# Review of a minibinder against GltC

The starting design is a helical, 91-residue minibinder against the HTH-type transcriptional regulator GltC from Pseudomonadota.

Target sequence: MFTDLNDLFYFASVVDHQGFAPAGRALGIPKSKLSRRVALLEERLGVRLIQRSTRRFSVTEVGQNYYVHCKAMLVEADAAQQAIEQTRAEPCGTVRMSCPVALLHTRVGSMVAAFMADYPKVTVHLEATNRRVDVVAKAWIWRSACGRRRWKTAIWC

Starting design: HMSARELAEAFMEQIMIAYGLFLDLVENGDFSEEAIEAAAEKAAEKIEEYAKENGVEMKLFSEEEVKELIKELVELYPKYREEILEDLRNR

Predicted complex (target, then binder):
Amino acid sequence: MFTDLNDLFYFASVVDHQGFAPAGRALGIPKSKLSRRVALLEERLGVRLIQRSTRRFSVTEVGQNYYVHCKAMLVEADAAQQAIEQTRAEPCGTVRMSCPVALLHTRVGSMVAAFMADYPKVTVHLEATNRRVDVVAKAWIWRSACGRRRWKTAIWC
Amino acid sequence: HMSARELAEAFMEQIMIAYGLFLDLVENGDFSEEAIEAAAEKAAEKIEEYAKENGVEMKLFSEEEVKELIKELVELYPKYREEILEDLRNR
């Protein structure tokens, strides 16, 4: 059987953020979990994807080639999800939004409420935060909730 | 026809464009009516540009509504000063 596809996502995220610690912060999971999942992936593949002997983060030559294919897979997975979303009569799913605290005390608060009323099949999880770095580290991931709920992470720029 | 993700992105991007122009006023230390009007005009331009570039039909703000939002933020600035300054520092 083939690799757990989430492990490919974890590896690609580690490369994108140039390290386990920054990737862990970006994904909102402990870096020890990321390191363990990537190590299990390397064990199944029988190769090292990330060099660990140098203290500096670096990706092996094989790892760089593997990364290219991991990114392509993620692009196609997103395209598959988009194809399903386009067939729906109305938007649905769970959305996670991050918003500066001051904005929620403006008319934006009522605008969020109106958005929820206009799209009743969309569940909104709103986090009040002041850290744009944390928002950049989080990604919007949309999943259909019509048969099976999935987590979404908001990108805030 | 927009997905839930696309709707949320369009919604938040427009709001954050307006917030960014407010942060410019904080950085310059200028909350005059003239500065607010200029920021609102510029935010409305950027929102329109965003909508065109991304094929977005959801338009949350007129220029006047952006101006009113910026005025609300200016009024709230003393209460949320530390949070707003942190947002500016983290731009």

The binder's first helix lays L7, A8, F11, M12 and I15 across a largely nonpolar target surface that includes V95, M97, L103, M111 and F115. Its third helix follows target residues V101 to R107, with binder L69 and L73 against that stretch and binder E72 forming a salt bridge to target R107. All structures and outcomes here come from computer prediction, with nothing measured at the bench.

## Design 1: L to F at position 69, E to D at position 72

This pair scores about level with the start, which remains the working design. The phenylalanine keeps target T106 and trades R107 for L103. Aspartate, though shorter than glutamate, preserves the salt bridge and backbone hydrogen bond to target R107, which may help explain the tie.

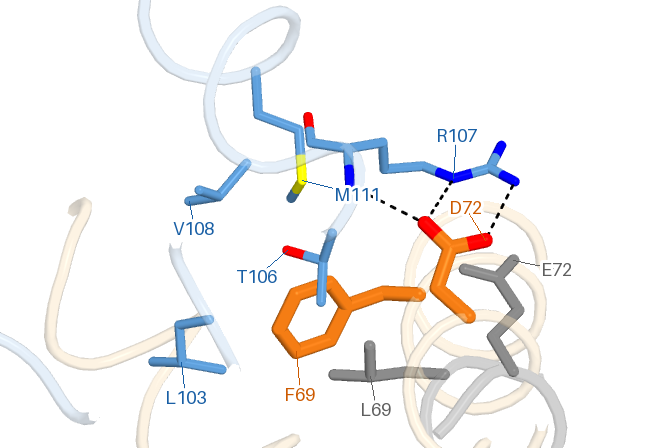
L to F at position 69 and E to D at position 72, with old side chains gray, new ones orange and target residues, including L103, T106 and R107, blue. Each close-up shows one of several predicted models, with close polar atoms joined by dashes; the description keeps to bonds found in a majority of the models.

## Design 2: F to V at position 11, L to Q at position 69

Predicted binding is weaker. Binder F11 spans target M111, V112 and F115, whereas valine reaches only F115. Glutamine leaves target T106 and R107 for L103. Both substitutions remove nonpolar surface, so either could be responsible.

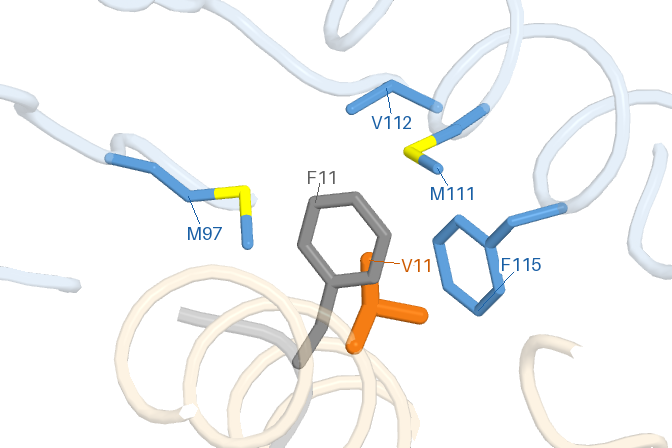
F to V at position 11, beside target M111, V112 and F115.

## Design 3: E to D at position 13

This substitution comes out ahead in the prediction and enters the working design. Neither acid makes steady contact with the target, so the benefit is probably indirect. The binder shifts, bringing its M16 against target W142 and its D87 into a salt bridge with target R131.

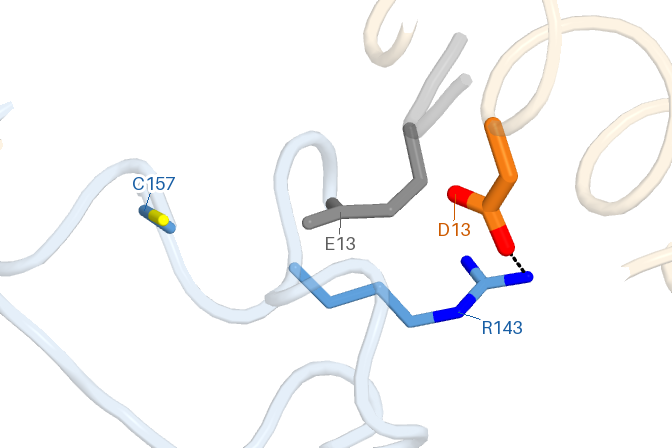
E to D at position 13, with target R143 and C157.

## Design 4: F to P at position 61, E to Q at position 68

The pair scores above the working design, and both substitutions are carried forward alongside D13. In the binder's loop, F61 rests on target M111, which proline only grazes. Glutamine lies against target R107 as glutamate does. Binder I15 now reaches target M111, and binder L69 reaches target V108. The helices may be settling closer, but neither substitution can be credited alone.

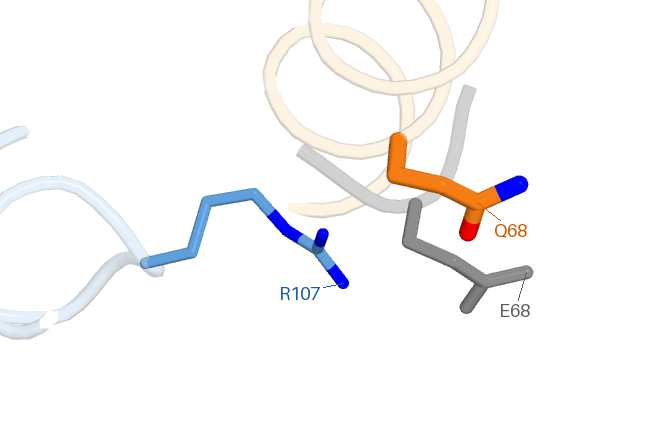
E to Q at position 68, beside target R107.

## Design 5: R to K at position 5, F to V at position 11

Together these fall behind in the prediction. Lysine retains the salt bridge to target D78 but gives up Q82 and sits near the like charge of target K152. Valine again loses target M111. Repulsion, thinner packing or both could account for the drop.

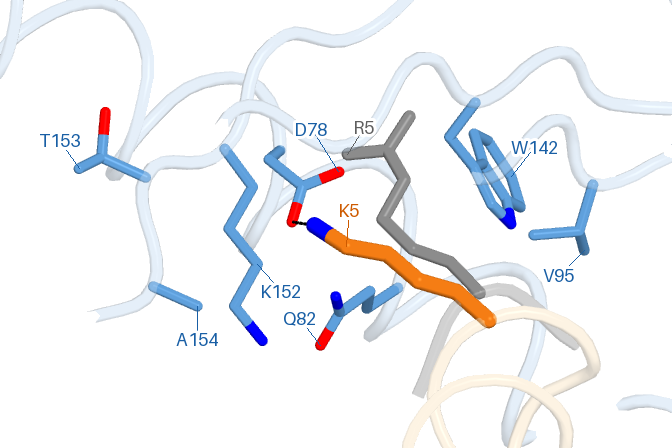
R to K at position 5, with target D78, Q82, W142 and K152.

## Design 6: A to I at position 4

Predicted binding is far weaker. Alanine fits against target C92 and V122; isoleucine keeps V122 but exchanges C92 for G93 and V95. Binder M12 also loses target L126. The site appears too tight for a bulky, branched side chain.

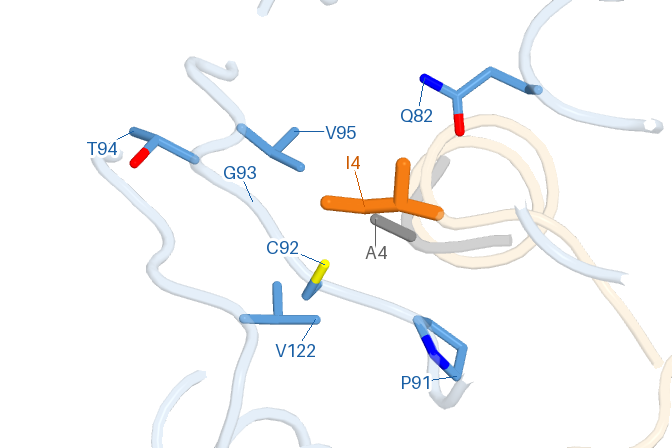
A to I at position 4, among target C92, G93, V95 and V122.

## Design 7: A to Y at position 8

Tyrosine scores far below the working design. Alanine sits directly on target V95, and the variant cannot be placed reliably, so its contacts are unknown. A large ring plausibly keeps the first helix from seating.

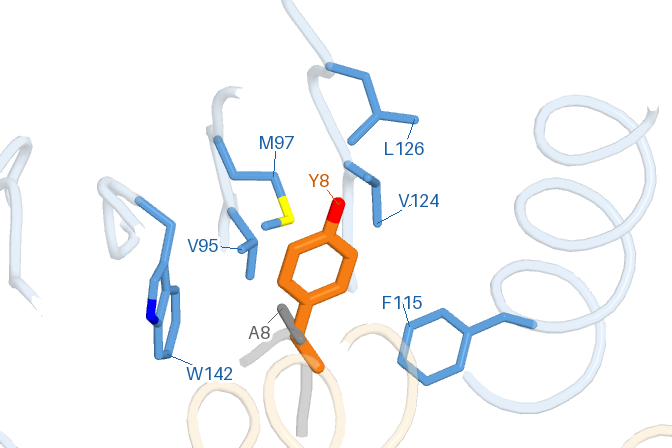
A to Y at position 8, with target V95, M97 and F115.

## Design 8: L to E at position 73

The prediction puts this design behind. Glutamate touches the same target residues as leucine, A102, L103 and T106, while binder L69 loses target V108. The likely cost is partly burying a charge on a mostly nonpolar patch.

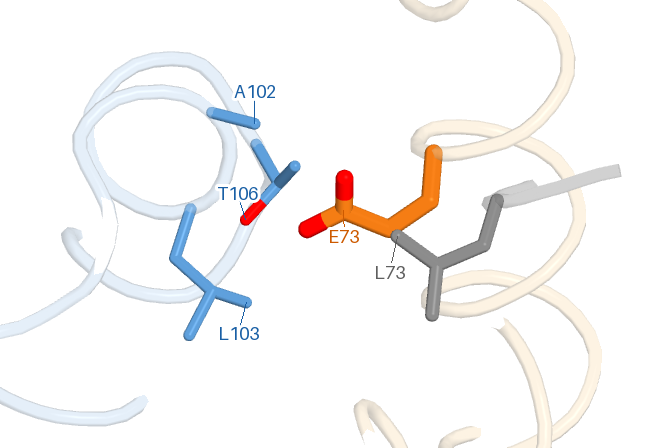
L to E at position 73, beside target A102, L103 and T106.

## Design 9: M to W at position 12

Tryptophan weakens predicted binding. It keeps methionine's contacts with target M97 and L126 and adds C99, L103 and V108, but the binder moves and its L69 leaves target V108. The rigid ring may disturb the surrounding fit more than its added contacts repay.

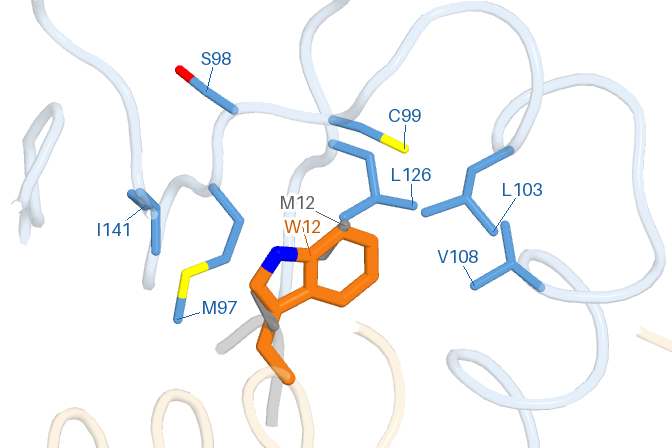
M to W at position 12, among target M97, C99, L103, V108 and L126.

## Design 10: L to W at position 23, L to Y at position 73

This combination scores below the working design. Position 23 has no lasting target contact with either residue. Tyrosine keeps target L103 and T106 but loses A102, and the binder shifts. That makes position 73 the likelier cause, though the pair cannot establish it.

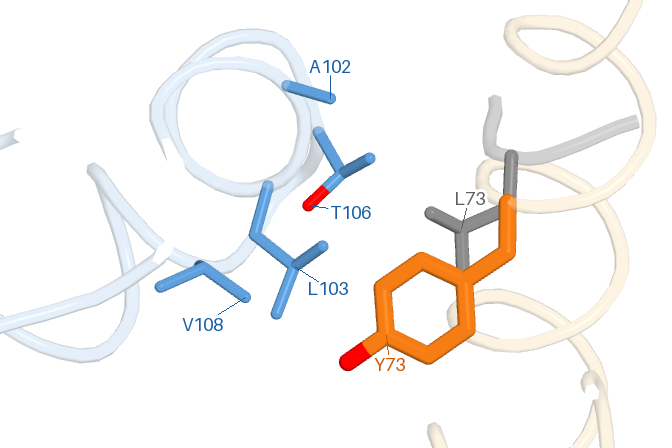
L to Y at position 73, with target A102, L103 and T106.

## Design 11: E to D at position 72, N to K at position 90

Predicted binding is essentially unchanged, and neither substitution is kept. Aspartate again holds the salt bridge and backbone hydrogen bond to target R107, suggesting that either acid serves. Asparagine has no steady partner, and lysine only brushes target R131 and D134.

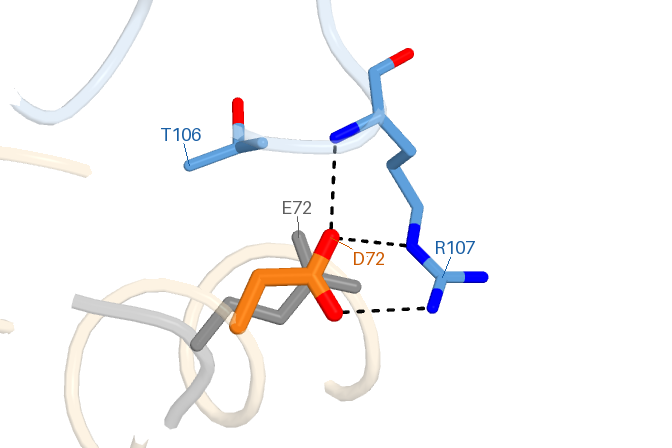
E to D at position 72, beside target T106 and R107.

## Design 12: F to I at position 11

Isoleucine comes out behind in the prediction. It retains target V112 and F115 but swaps M111 for M116. The binder shifts, its L7 losing target F115 and its I15 losing target M111. Nonpolar character alone seems insufficient without the ring's breadth.

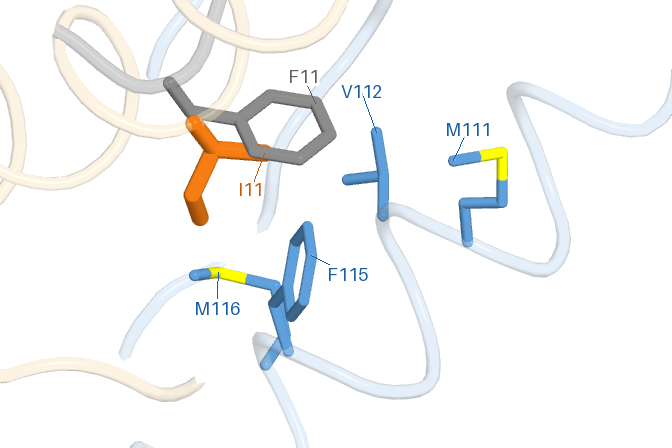
F to I at position 11, with target M111, V112, F115 and M116.

## Design 13: L to V at position 7

Valine scores on a par with leucine and is not adopted. Both touch target P91, F115 and Y119, so a smaller nonpolar side chain appears adequate here.

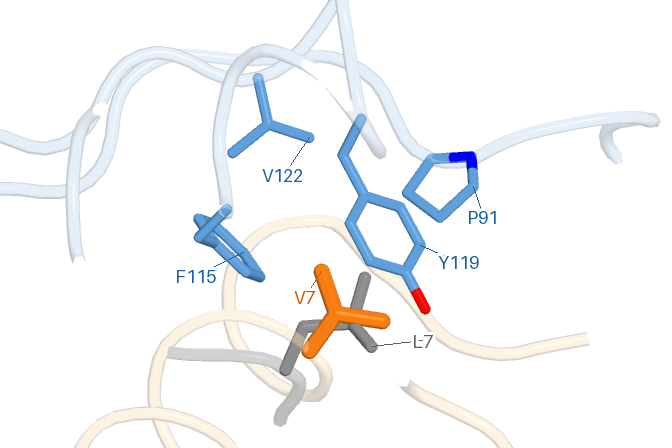
L to V at position 7, beside target P91, F115 and Y119.

## Design 14: E to D at position 6, L to F at position 69

The pair lands far behind in the prediction. Aspartate loses glutamate's hydrogen bond to target Q86. Phenylalanine trades target R107 for L103, and binder Q68, E72 and L73 lose their packing against target R107, T106 and A102, respectively. The ring may unsettle the third helix, although design 1 tolerates it in a different sequence context.

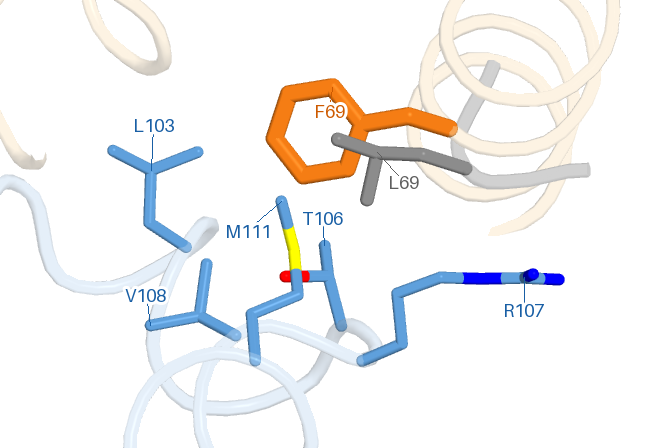
L to F at position 69, among target L103, T106, R107 and V108.

## Design 15: L to E at position 7

Predicted binding is much weaker. Glutamate stays against target F115 and Y119, even hydrogen bonding to the latter, but loses P91. The binder shifts, and its A4 leaves target V122. The new bond probably cannot offset stripping water from a charged group.

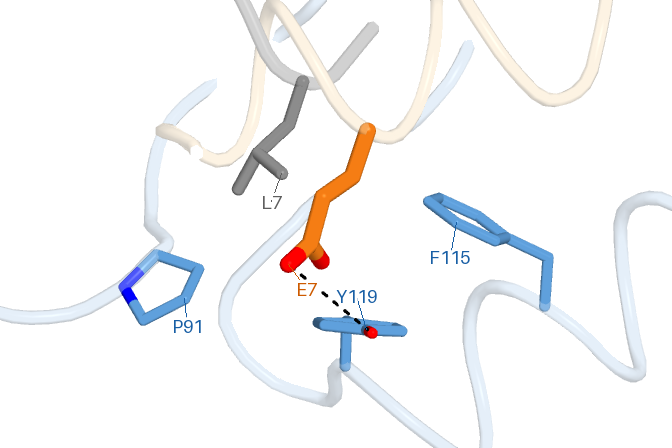
L to E at position 7, with target P91, F115 and Y119.

## Design 16: F to Q at position 11

Glutamine scores below the working design. It touches target F115 but lets go of M111 and V112. Like valine and isoleucine, it misses target M111, which supports the idea that phenylalanine's reach across this patch matters.

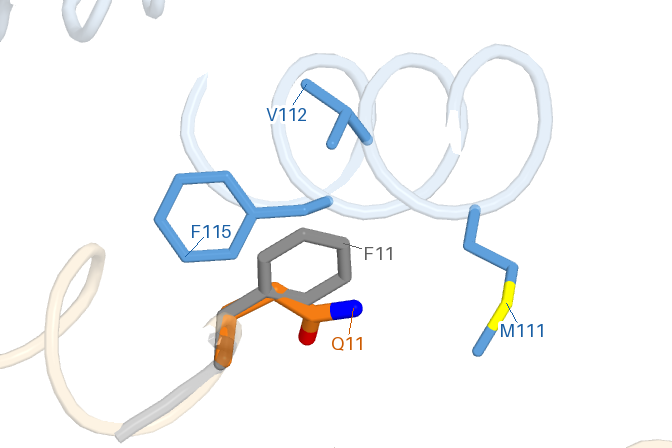
F to Q at position 11, beside target M111, V112 and F115.

## Design 17: L to Y at position 73

On its own, this substitution scores far below the working design. Tyrosine again loses target A102 and the binder moves, separating its I15 from target L103 and its L69 from target T106 and V108. The ring seems too bulky. The contacts do not clearly explain why design 10 suffers less.

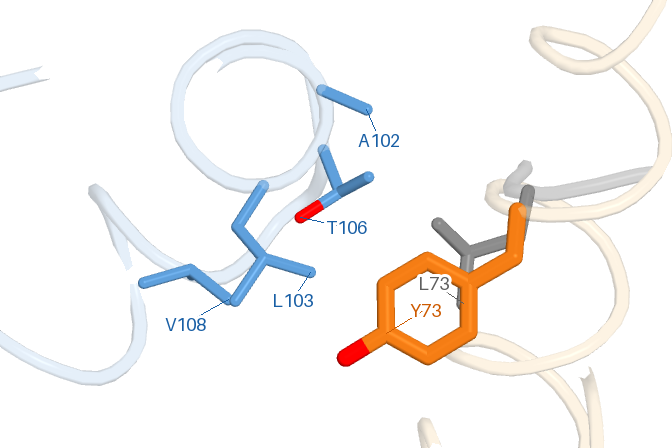
L to Y at position 73, among target A102, L103, T106 and V108.

## Design 18: E to D at position 6

The prediction hardly changes, and the working design keeps glutamate. Aspartate loses the hydrogen bond to target Q86, which therefore looks dispensable. This points to F69, alone or combined with D6, as the binder's problem in design 14.

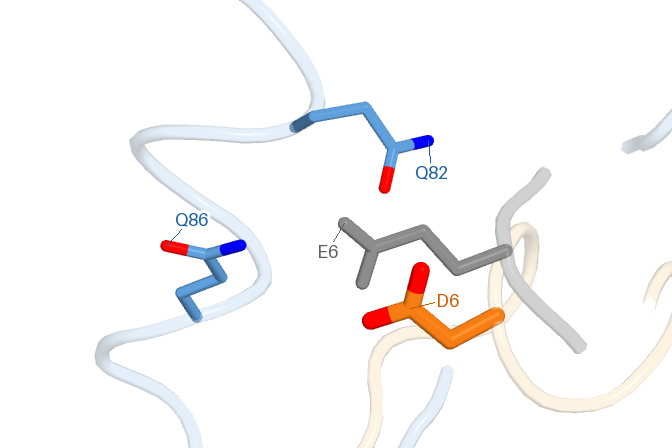
E to D at position 6, with target Q82 and Q86.

## The resulting design

Design 4 is the best overall, with far stronger predicted binding than the start and a confidently modelled interface. It carries E to D at position 13, F to P at position 61 and E to Q at position 68.

Final sequence: HMSARELAEAFMDQIMIAYGLFLDLVENGDFSEEAIEAAAEKAAEKIEEYAKENGVEMKLPSEEEVKQLIKELVELYPKYREEILEDLRNR

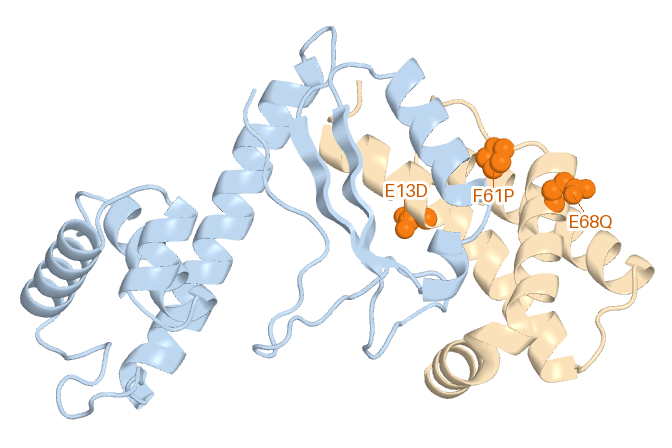
The final complex, with the target pale blue, the binder pale orange and side chains that differ from the start as orange spheres.

## What this target wants from a binder

The predictions favor a closely fitted nonpolar face on the binder's first helix. That means small alanines at positions 4 and 8, leucine or valine at 7, phenylalanine at 11 across target M111, V112 and F115, and methionine over tryptophan at 12.

On the third helix, they favor leucine at 73 and, less certainly, at 69. Either acid at 72 pairs with target R107. Binder Y19 and Y80 also line the interface, on target P100 and H105 respectively, but remain untested.

The predictions argue against added bulk at 4, 8, 12 and 73, negative charge at 7 and 73, and removing the ring at 11. The gains come from outside this core, with aspartate at 13 and with proline at 61 paired with glutamine at 68.